The target was the PH domain of mouse beta-2-syntrophin.

Target sequence: EVKHIAWLAEQAKLDGGRQQWRPVLMAVTEKDLLLYDCMPWTRDAWASPCHSYPLVATRLVHSGSGCRSPSLGSDLTFATRTGSRQGIEMHLFRVETHRDLSTWTRILVQGCH

Starting nanobody, numbered sequentially along the chain: QVQLQESGGGLVQAGGSLRLSCAASGNIFRILGMGWYRQAPGKEREFVASIASNGVIKYADSVKGRFTISRDNAKNTVYLQMNSLKPEDTAVYYCAVLVILTRGGISVEIYWGQGTQVTVSS

In silico complex, binder last:
């Protein structure tokens, strides 16, 4: 069961050391945070997220305040930390509106803590 | 419970243009994306173009620079402007929509149109 699903951007590092914000479709289920890097037009695509992070091992570690001033840059971001046997992963996301930031922040605090 | 109404197909000479449209209606809480696929006889259905609700657009390499996808959010309608048509573009074109049907994120569904024939004569 999907609790919330929406498009947002994830910070990614490309070959050559460049950084970009790439669009991802993020879904939160009861147990998992799922990322899709393109529209999942088939059931097989839905079953194959590019990343799956268990909520029990995931923490919200940064949440921007939202900002009405565009000169401040990346204040519509939040970050997660996921622990596993392979180590710790940190991920930075950006949304388009303060409402979207508040929605994701609330859902992740409820699901991760 | 979602209906897709496609229009705009037909017969056109090479080099010509057509505009396809597809309107989604019914019990839709939110659209996540809309797009177009096509299928020529004897071939598998292939991706043509898509537009996500966040505005991200993708095209197949074979149509870049010739086709333009756009959307009217108020009407839940996607358009495909097809310019500089080639005989190789001959196919049945299918509209697709990825939707959320109900609040609470319970139902994410994919709907396909019945298809519209595009025929490009040399």
């Amino acid at each position: 069961e999907v609790k919330h699903i929406a498009w947002l951007a994830e910070q990614a590092k490309l070959d050559g050391g460049r950084q970009q914000w790439r669009p991802v479709l993020m879904a939160v289920t009861e147990k998992d945070l799922l990322l899709y890097d393109c529209m999942p037009w088939t059931r097989d695509a839905w079953a194959s997220p590019c990343h799956s992070y268990p909520l029990v091992a995931t923490r919200l570690v940064h949440s921007g305040s939202g900002c009405r001033s565009p000169s401040l840059g990346s204040d519509l971001t939040f970050a997660t930390r996921t622990g596993s046997r392979q180590g710790i992963e940190m991920h930075l996301f950006r949304v388009e509106t303060h409402r979207d930031l508040s929605t994701w922040t609330r859902i992740l605090v409820q699901g991760c803590h | 419970q979602v209906q897709l109404q496609e229009s705009g197909g037909g017969l056109v000479q090479a080099g010509g243009s057509l505009r396809l449209s597809c309107a989604a209606s019914g019990n839709i809480f939110r659209i996540l994306g809309m797009g177009w696929y096509r299928q020529a006889p004897g071939k598998e259905r292939e991706f043509v173009a898509s537009i996500a609700s966040n505005g991200v657009i993708k095209y197949a390499d074979s149509v870049k620079g010739r086709f333009t996808i756009s959307r009217d959010n108020a009407k839940n309608t996607v358009y495909l402007q097809m310019n500089s048509l080639k005989p190789e573009d001959t196919a049945v074109y299918y509209c697709a929509v990825l939707v959320i049907l109900t609040r609470g994120g319970i139902s994410v569904e994919i709907y396909w149109g019945q298809g519209t024939q595009v025929t490009v004569s040399s």

All structures and binding effects described here were predicted by a model, and experiments might show otherwise.

## Variant 1: G35R, S50R, V56L

Binder G35 in CDR1 grazed the target's W41, while in CDR2, S50 grazed M39 and W41, and V56 rested on P23. With G35R, S50R and V56L, the nanobody ranked far worse, so the starting sequence remained the working design. No reliable binding pose emerged. Two long, charged arginines may have crowded the hydrophobic surface around W41, though the mutations were not separated.

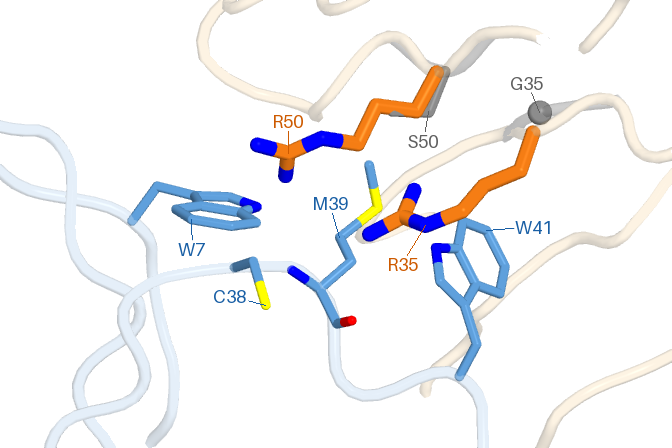
S50R and G35R near target W7, C38, M39 and W41, with the variant overlaid on the earlier pose (old side chains gray, new ones orange, target residues blue). Each close-up shows one of several predicted models, with close polar atoms joined by dashes; the text follows the consensus of the predictions, so the two can differ.

## Variant 2: G33L

G33L placed a leucine in CDR1, where glycine had lightly touched the target's M39 and W41. The predicted loss was large, and the complex could not be modelled with confidence. Glycine has no side chain and allows unusual backbone angles, so leucine may have lacked room or strained the loop.

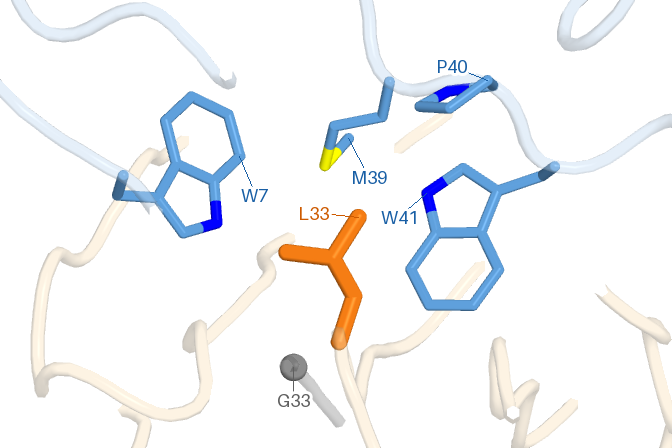
G33L beside target W7, M39, P40 and W41.

## Variant 3: S50V, S53K, I106H

S50V, S53K and I106H replaced three residues with marginal contacts: S50 with the target's M39 and W41, S53 in CDR2 with W7, and I106 in CDR3 with V2. The predicted effect was strongly negative. No dependable pose was found, and such faint original contacts did not explain the loss.

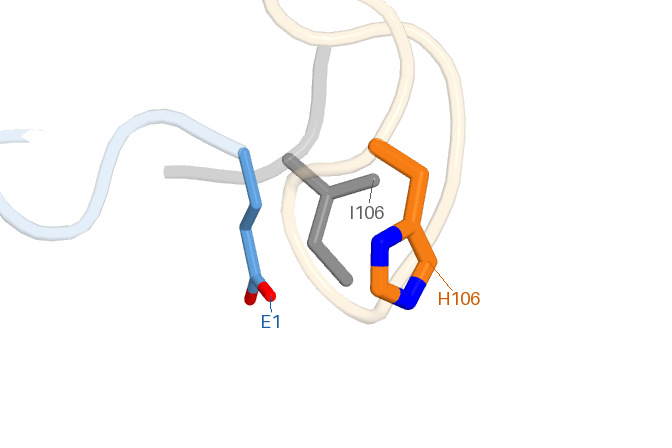
I106H near target E1.

## Variant 4: M34L, G105I, I110D

Binder M34 in CDR1 brushed the target's M39 and W41. In CDR3, G105 had no consistent contact, whereas I110 lay against W41. The combination of M34L, G105I and I110D ranked lower and left the pose uncertain. Aspartate is a poor substitute for a hydrocarbon side chain against a tryptophan ring, making I110D a plausible but unproven cause.

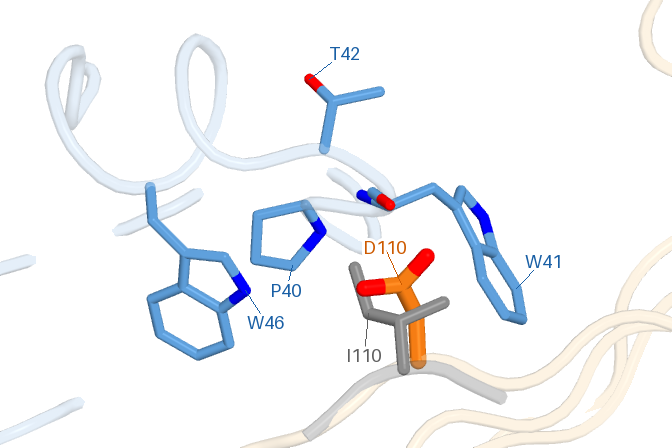
I110D with target P40, W41, T42 and W46.

## Variant 5: L32V, V56S

L32V shortened a CDR1 residue that touched the target's I5 and formed a backbone hydrogen bond to W7. V56S replaced the valine resting on target P23. The pair brought a predicted loss, with no convincing pose. Both mutations removed hydrophobic surface, and either could have loosened the fit.

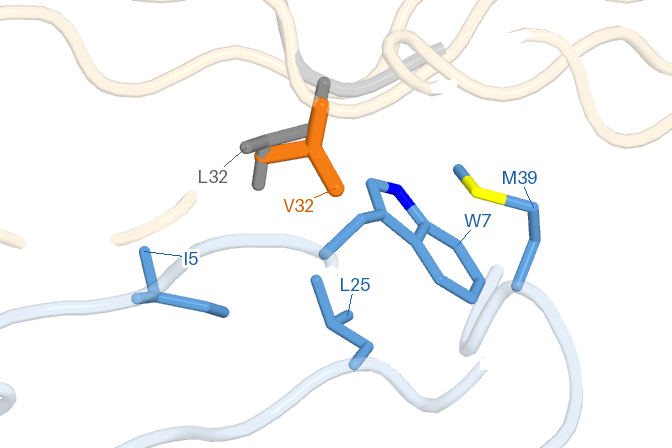
L32V among target I5, W7, L25 and M39.

## Variant 6: L32E, G33A, G104R

L32E altered the same partner of target I5 and W7, G33A added a methyl group near target M39 and W41, and G104R changed a CDR3 residue without a stable contact. This variant ranked much lower and had no trustworthy pose. A charge among hydrophobic residues or the removal of glycine 33 could each have been responsible.

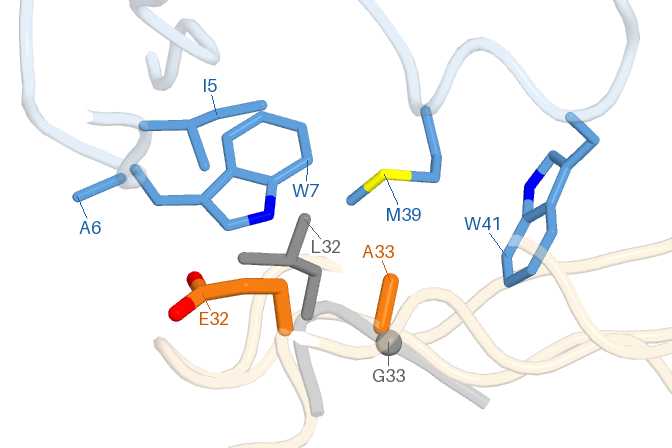
L32E and G33A near target I5, A6, W7, M39 and W41.

## Variant 7: N54S

In CDR2, N54 leaned on the target's W7. N54S left the ranking essentially unchanged and was not kept. Serine still touched W7, suggesting that the asparagine's amide offered nothing special there.

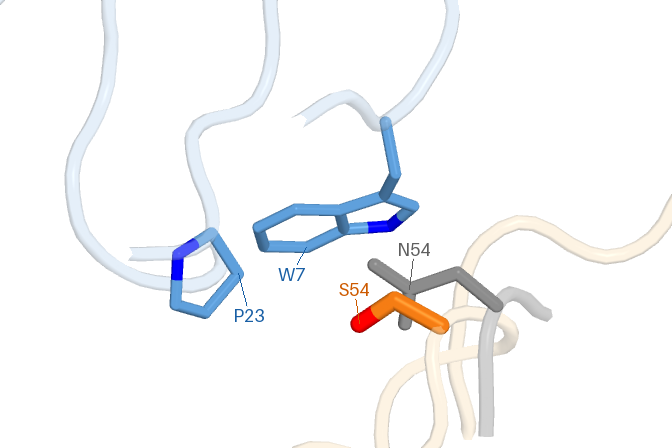
N54S beside target W7 and P23.

## Variant 8: L98F, I110L

L98F and I110L both lay in CDR3, where L98 contacted the target's M39, P40, W41 and W46, and I110 contacted W41. Together they ranked worse. Both new residues kept the same partners, so the contacts offered no explanation. Side-chain shape may have mattered here as well as hydrophobicity.

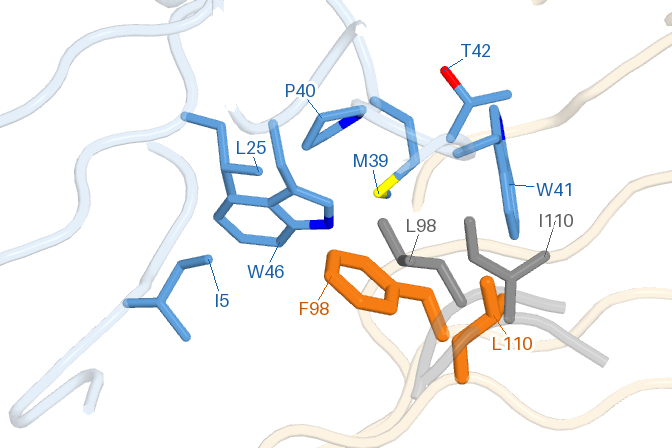
L98F and I110L among target I5, L25, M39, P40, W41, T42 and W46.

## Variant 9: G33R

G33R introduced arginine at the glycine that skimmed target M39 and W41. The predicted effect was sharply negative, and no reliable pose remained. Since leucine and arginine differ so much in chemistry, their similar outcomes pointed to limited space or a backbone need for glycine.

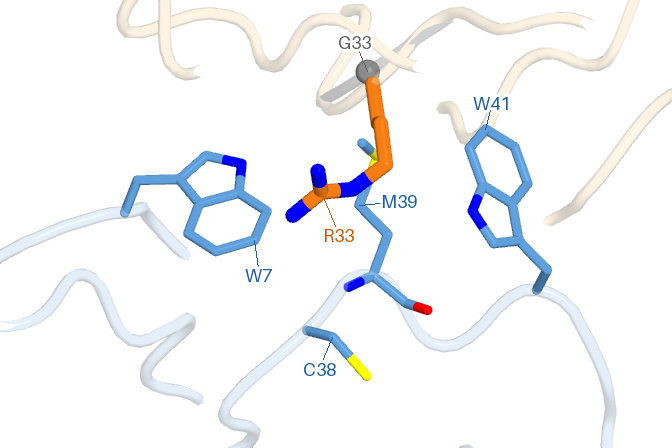
G33R near target W7, C38, M39 and W41, with the variant overlaid on the earlier pose.

## Variant 10: V56T

V56T exchanged one methyl group for a hydroxyl on the residue touching target P23. It ranked higher and became the working design. Threonine kept that contact and added none, leaving the reason unclear. It may have preserved valine's branched shape while better suiting a partly exposed site.

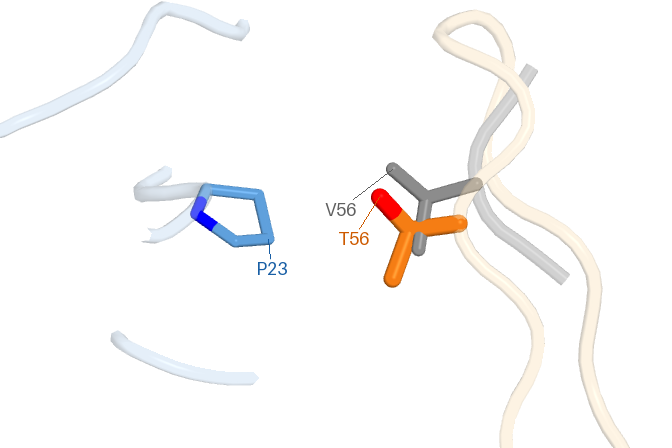
V56T next to target P23.

## Variant 11: N54I, I100V

N54I made the binder residue on target W7 hydrophobic, and I100V trimmed a CDR3 residue lying against target I5. The result was a predicted gain, and both mutations entered the working design.

I54 reached the target's L8 and P23 as well as W7, while V100 retained I5. Elsewhere, binder R30, L32 and A52 gained contacts with target A6, L25 and M39, respectively. Broader hydrophobic coverage was a likely benefit, although neither mutation was tested alone.

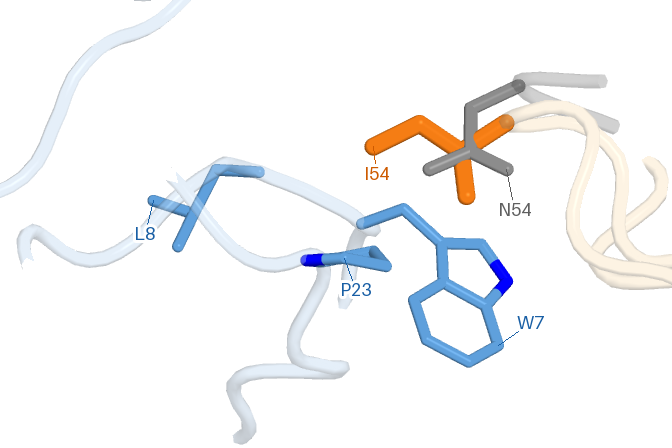
N54I against target W7, L8 and P23.

## Variant 12: M34N

M34N put a polar residue where methionine had only brushed the target's M39 and W41. The predicted effect was about neutral, and the working design kept methionine. Asparagine made equally faint contacts, so this side chain probably contributed little to the interface.

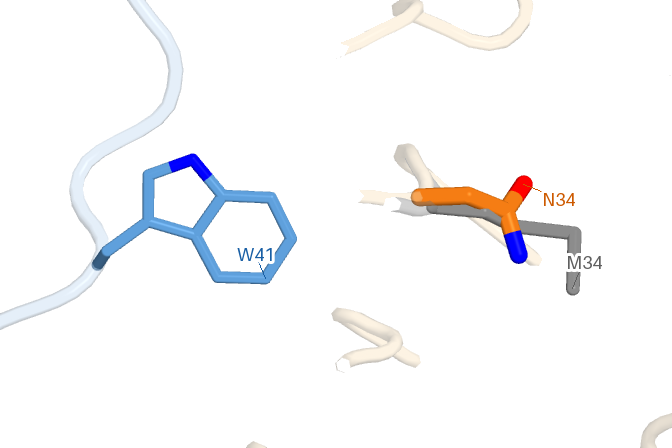
M34N near target W41.

## Variant 13: L32T

Binder L32 now touched target I5 and L25 and still made its backbone hydrogen bond to W7. L32T produced a large predicted loss, with no dependable pose. This single mutation suggested that the site needed a sizeable hydrophobic side chain, consistent with the earlier variants carrying valine or glutamate there.

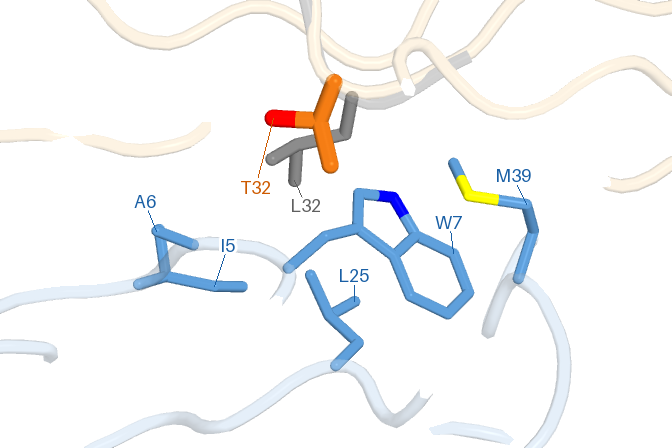
L32T among target I5, A6, W7, L25 and M39.

## Variant 14: G35Q

G35Q added a long, uncharged side chain where glycine had grazed the target's W41. It ranked about level with the working design and was not adopted. Glutamine did settle against W41, so there appeared to be room at this position, but an extra contact did not guarantee a predicted gain.

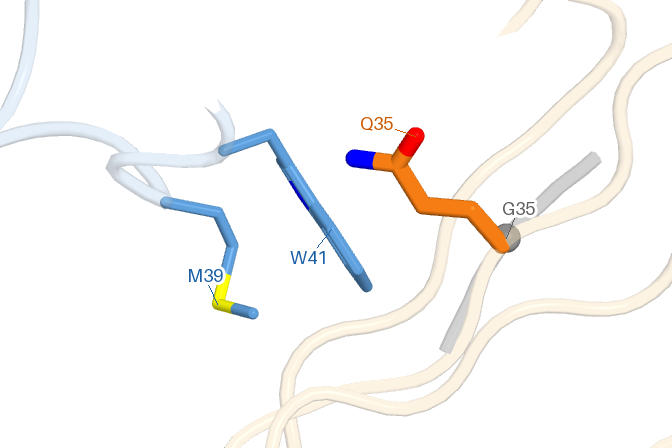
G35Q beside target M39 and W41.

## Variant 15: R30Y, L32I, I106L

In CDR1, R30 touched the target's A6 and hydrogen-bonded to the backbone of I5. L32 held its contacts with target I5, L25 and W7, and I106 by now rested on target V2 and K3. With R30Y, L32I and I106L, the nanobody ranked better, and all three joined the working design.

Y30 lay against target A6 and W7 and hydrogen-bonded to the W7 backbone. I32 kept its backbone bond and contacted W7 and L25, though no longer I5. L106 only skimmed target residues E1 to H4, and binder L98 picked up P40, a contact also seen at the start. Closer packing around W7 may have driven the gain, but the credit could not be divided.

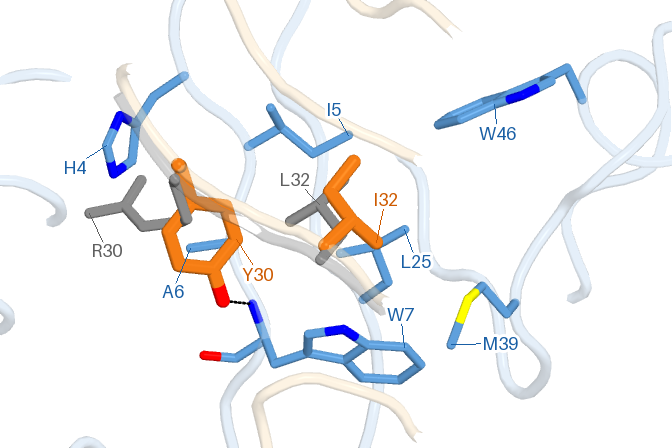
L32I and R30Y with target H4, I5, A6, W7, L25, M39 and W46.

## Variant 16: V100I, V108I

V100I and V108I each added one carbon in CDR3, where V100 touched the target's I5 and V108 touched I5 and W46. The variant ranked far lower, and the working design was retained. I100 kept I5, while I108 held W46 but lost I5, and binder I32 gained W46. Crowding may have shifted the loop, though these modest changes did not account for so large a loss.

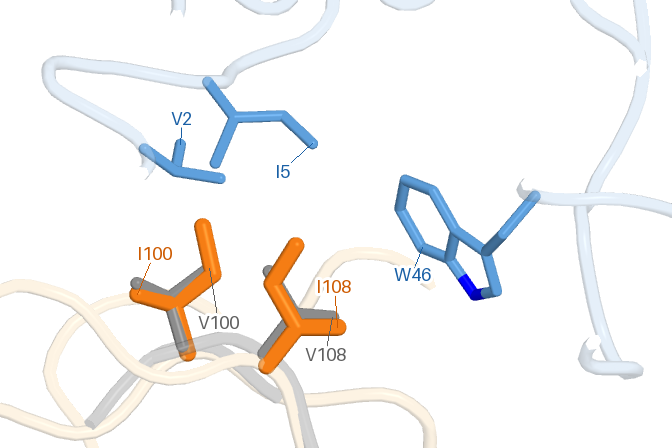
V108I and V100I near target V2, I5 and W46.

## The final design and what the target favored

The best design was variant 15, carrying R30Y, L32I, N54I, V56T, I100V and I106L. It ranked far better than the start, and its interface was predicted with confidence.

Final sequence: QVQLQESGGGLVQAGGSLRLSCAASGNIFYIIGMGWYRQAPGKEREFVASIASIGTIKYADSVKGRFTISRDNAKNTVYLQMNSLKPEDTAVYYCAVLVVLTRGGLSVEIYWGQGTQVTVSS

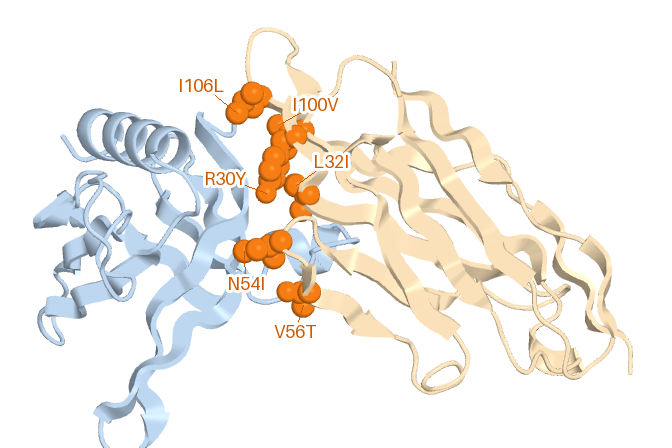
The final complex, with the target pale blue, the binder pale orange and side chains that differ from the start shown as orange spheres.

The predictions favored a largely hydrophobic interface built around the target's tryptophans. Around target W7, the best arrangement had tyrosine at binder position 30, leucine-sized hydrophobic bulk at 32, alanine at 52 and isoleucine at 54, with hydrogen bonds to W7 from 30 and 32. Threonine was preferred at 56, near target P23.

Target W41 was covered by binder Y37, S50, A96, L98 and I110, with L98 also spanning M39, P40 and W46. Binder V100 and V108 covered target I5, and V108 also reached W46. Compact aliphatic side chains suited these CDR3 sites.

The clearest changes to avoid were replacing binder G33 and putting a small polar residue at 32. Combined mutations also argued, less directly, against charges facing target W41, replacing S50, and enlarging or reshaping the CDR3 residues at 98, 100, 108 and 110. Asparagine at 34 and glutamine at 35 were tolerated, but offered no predicted advantage.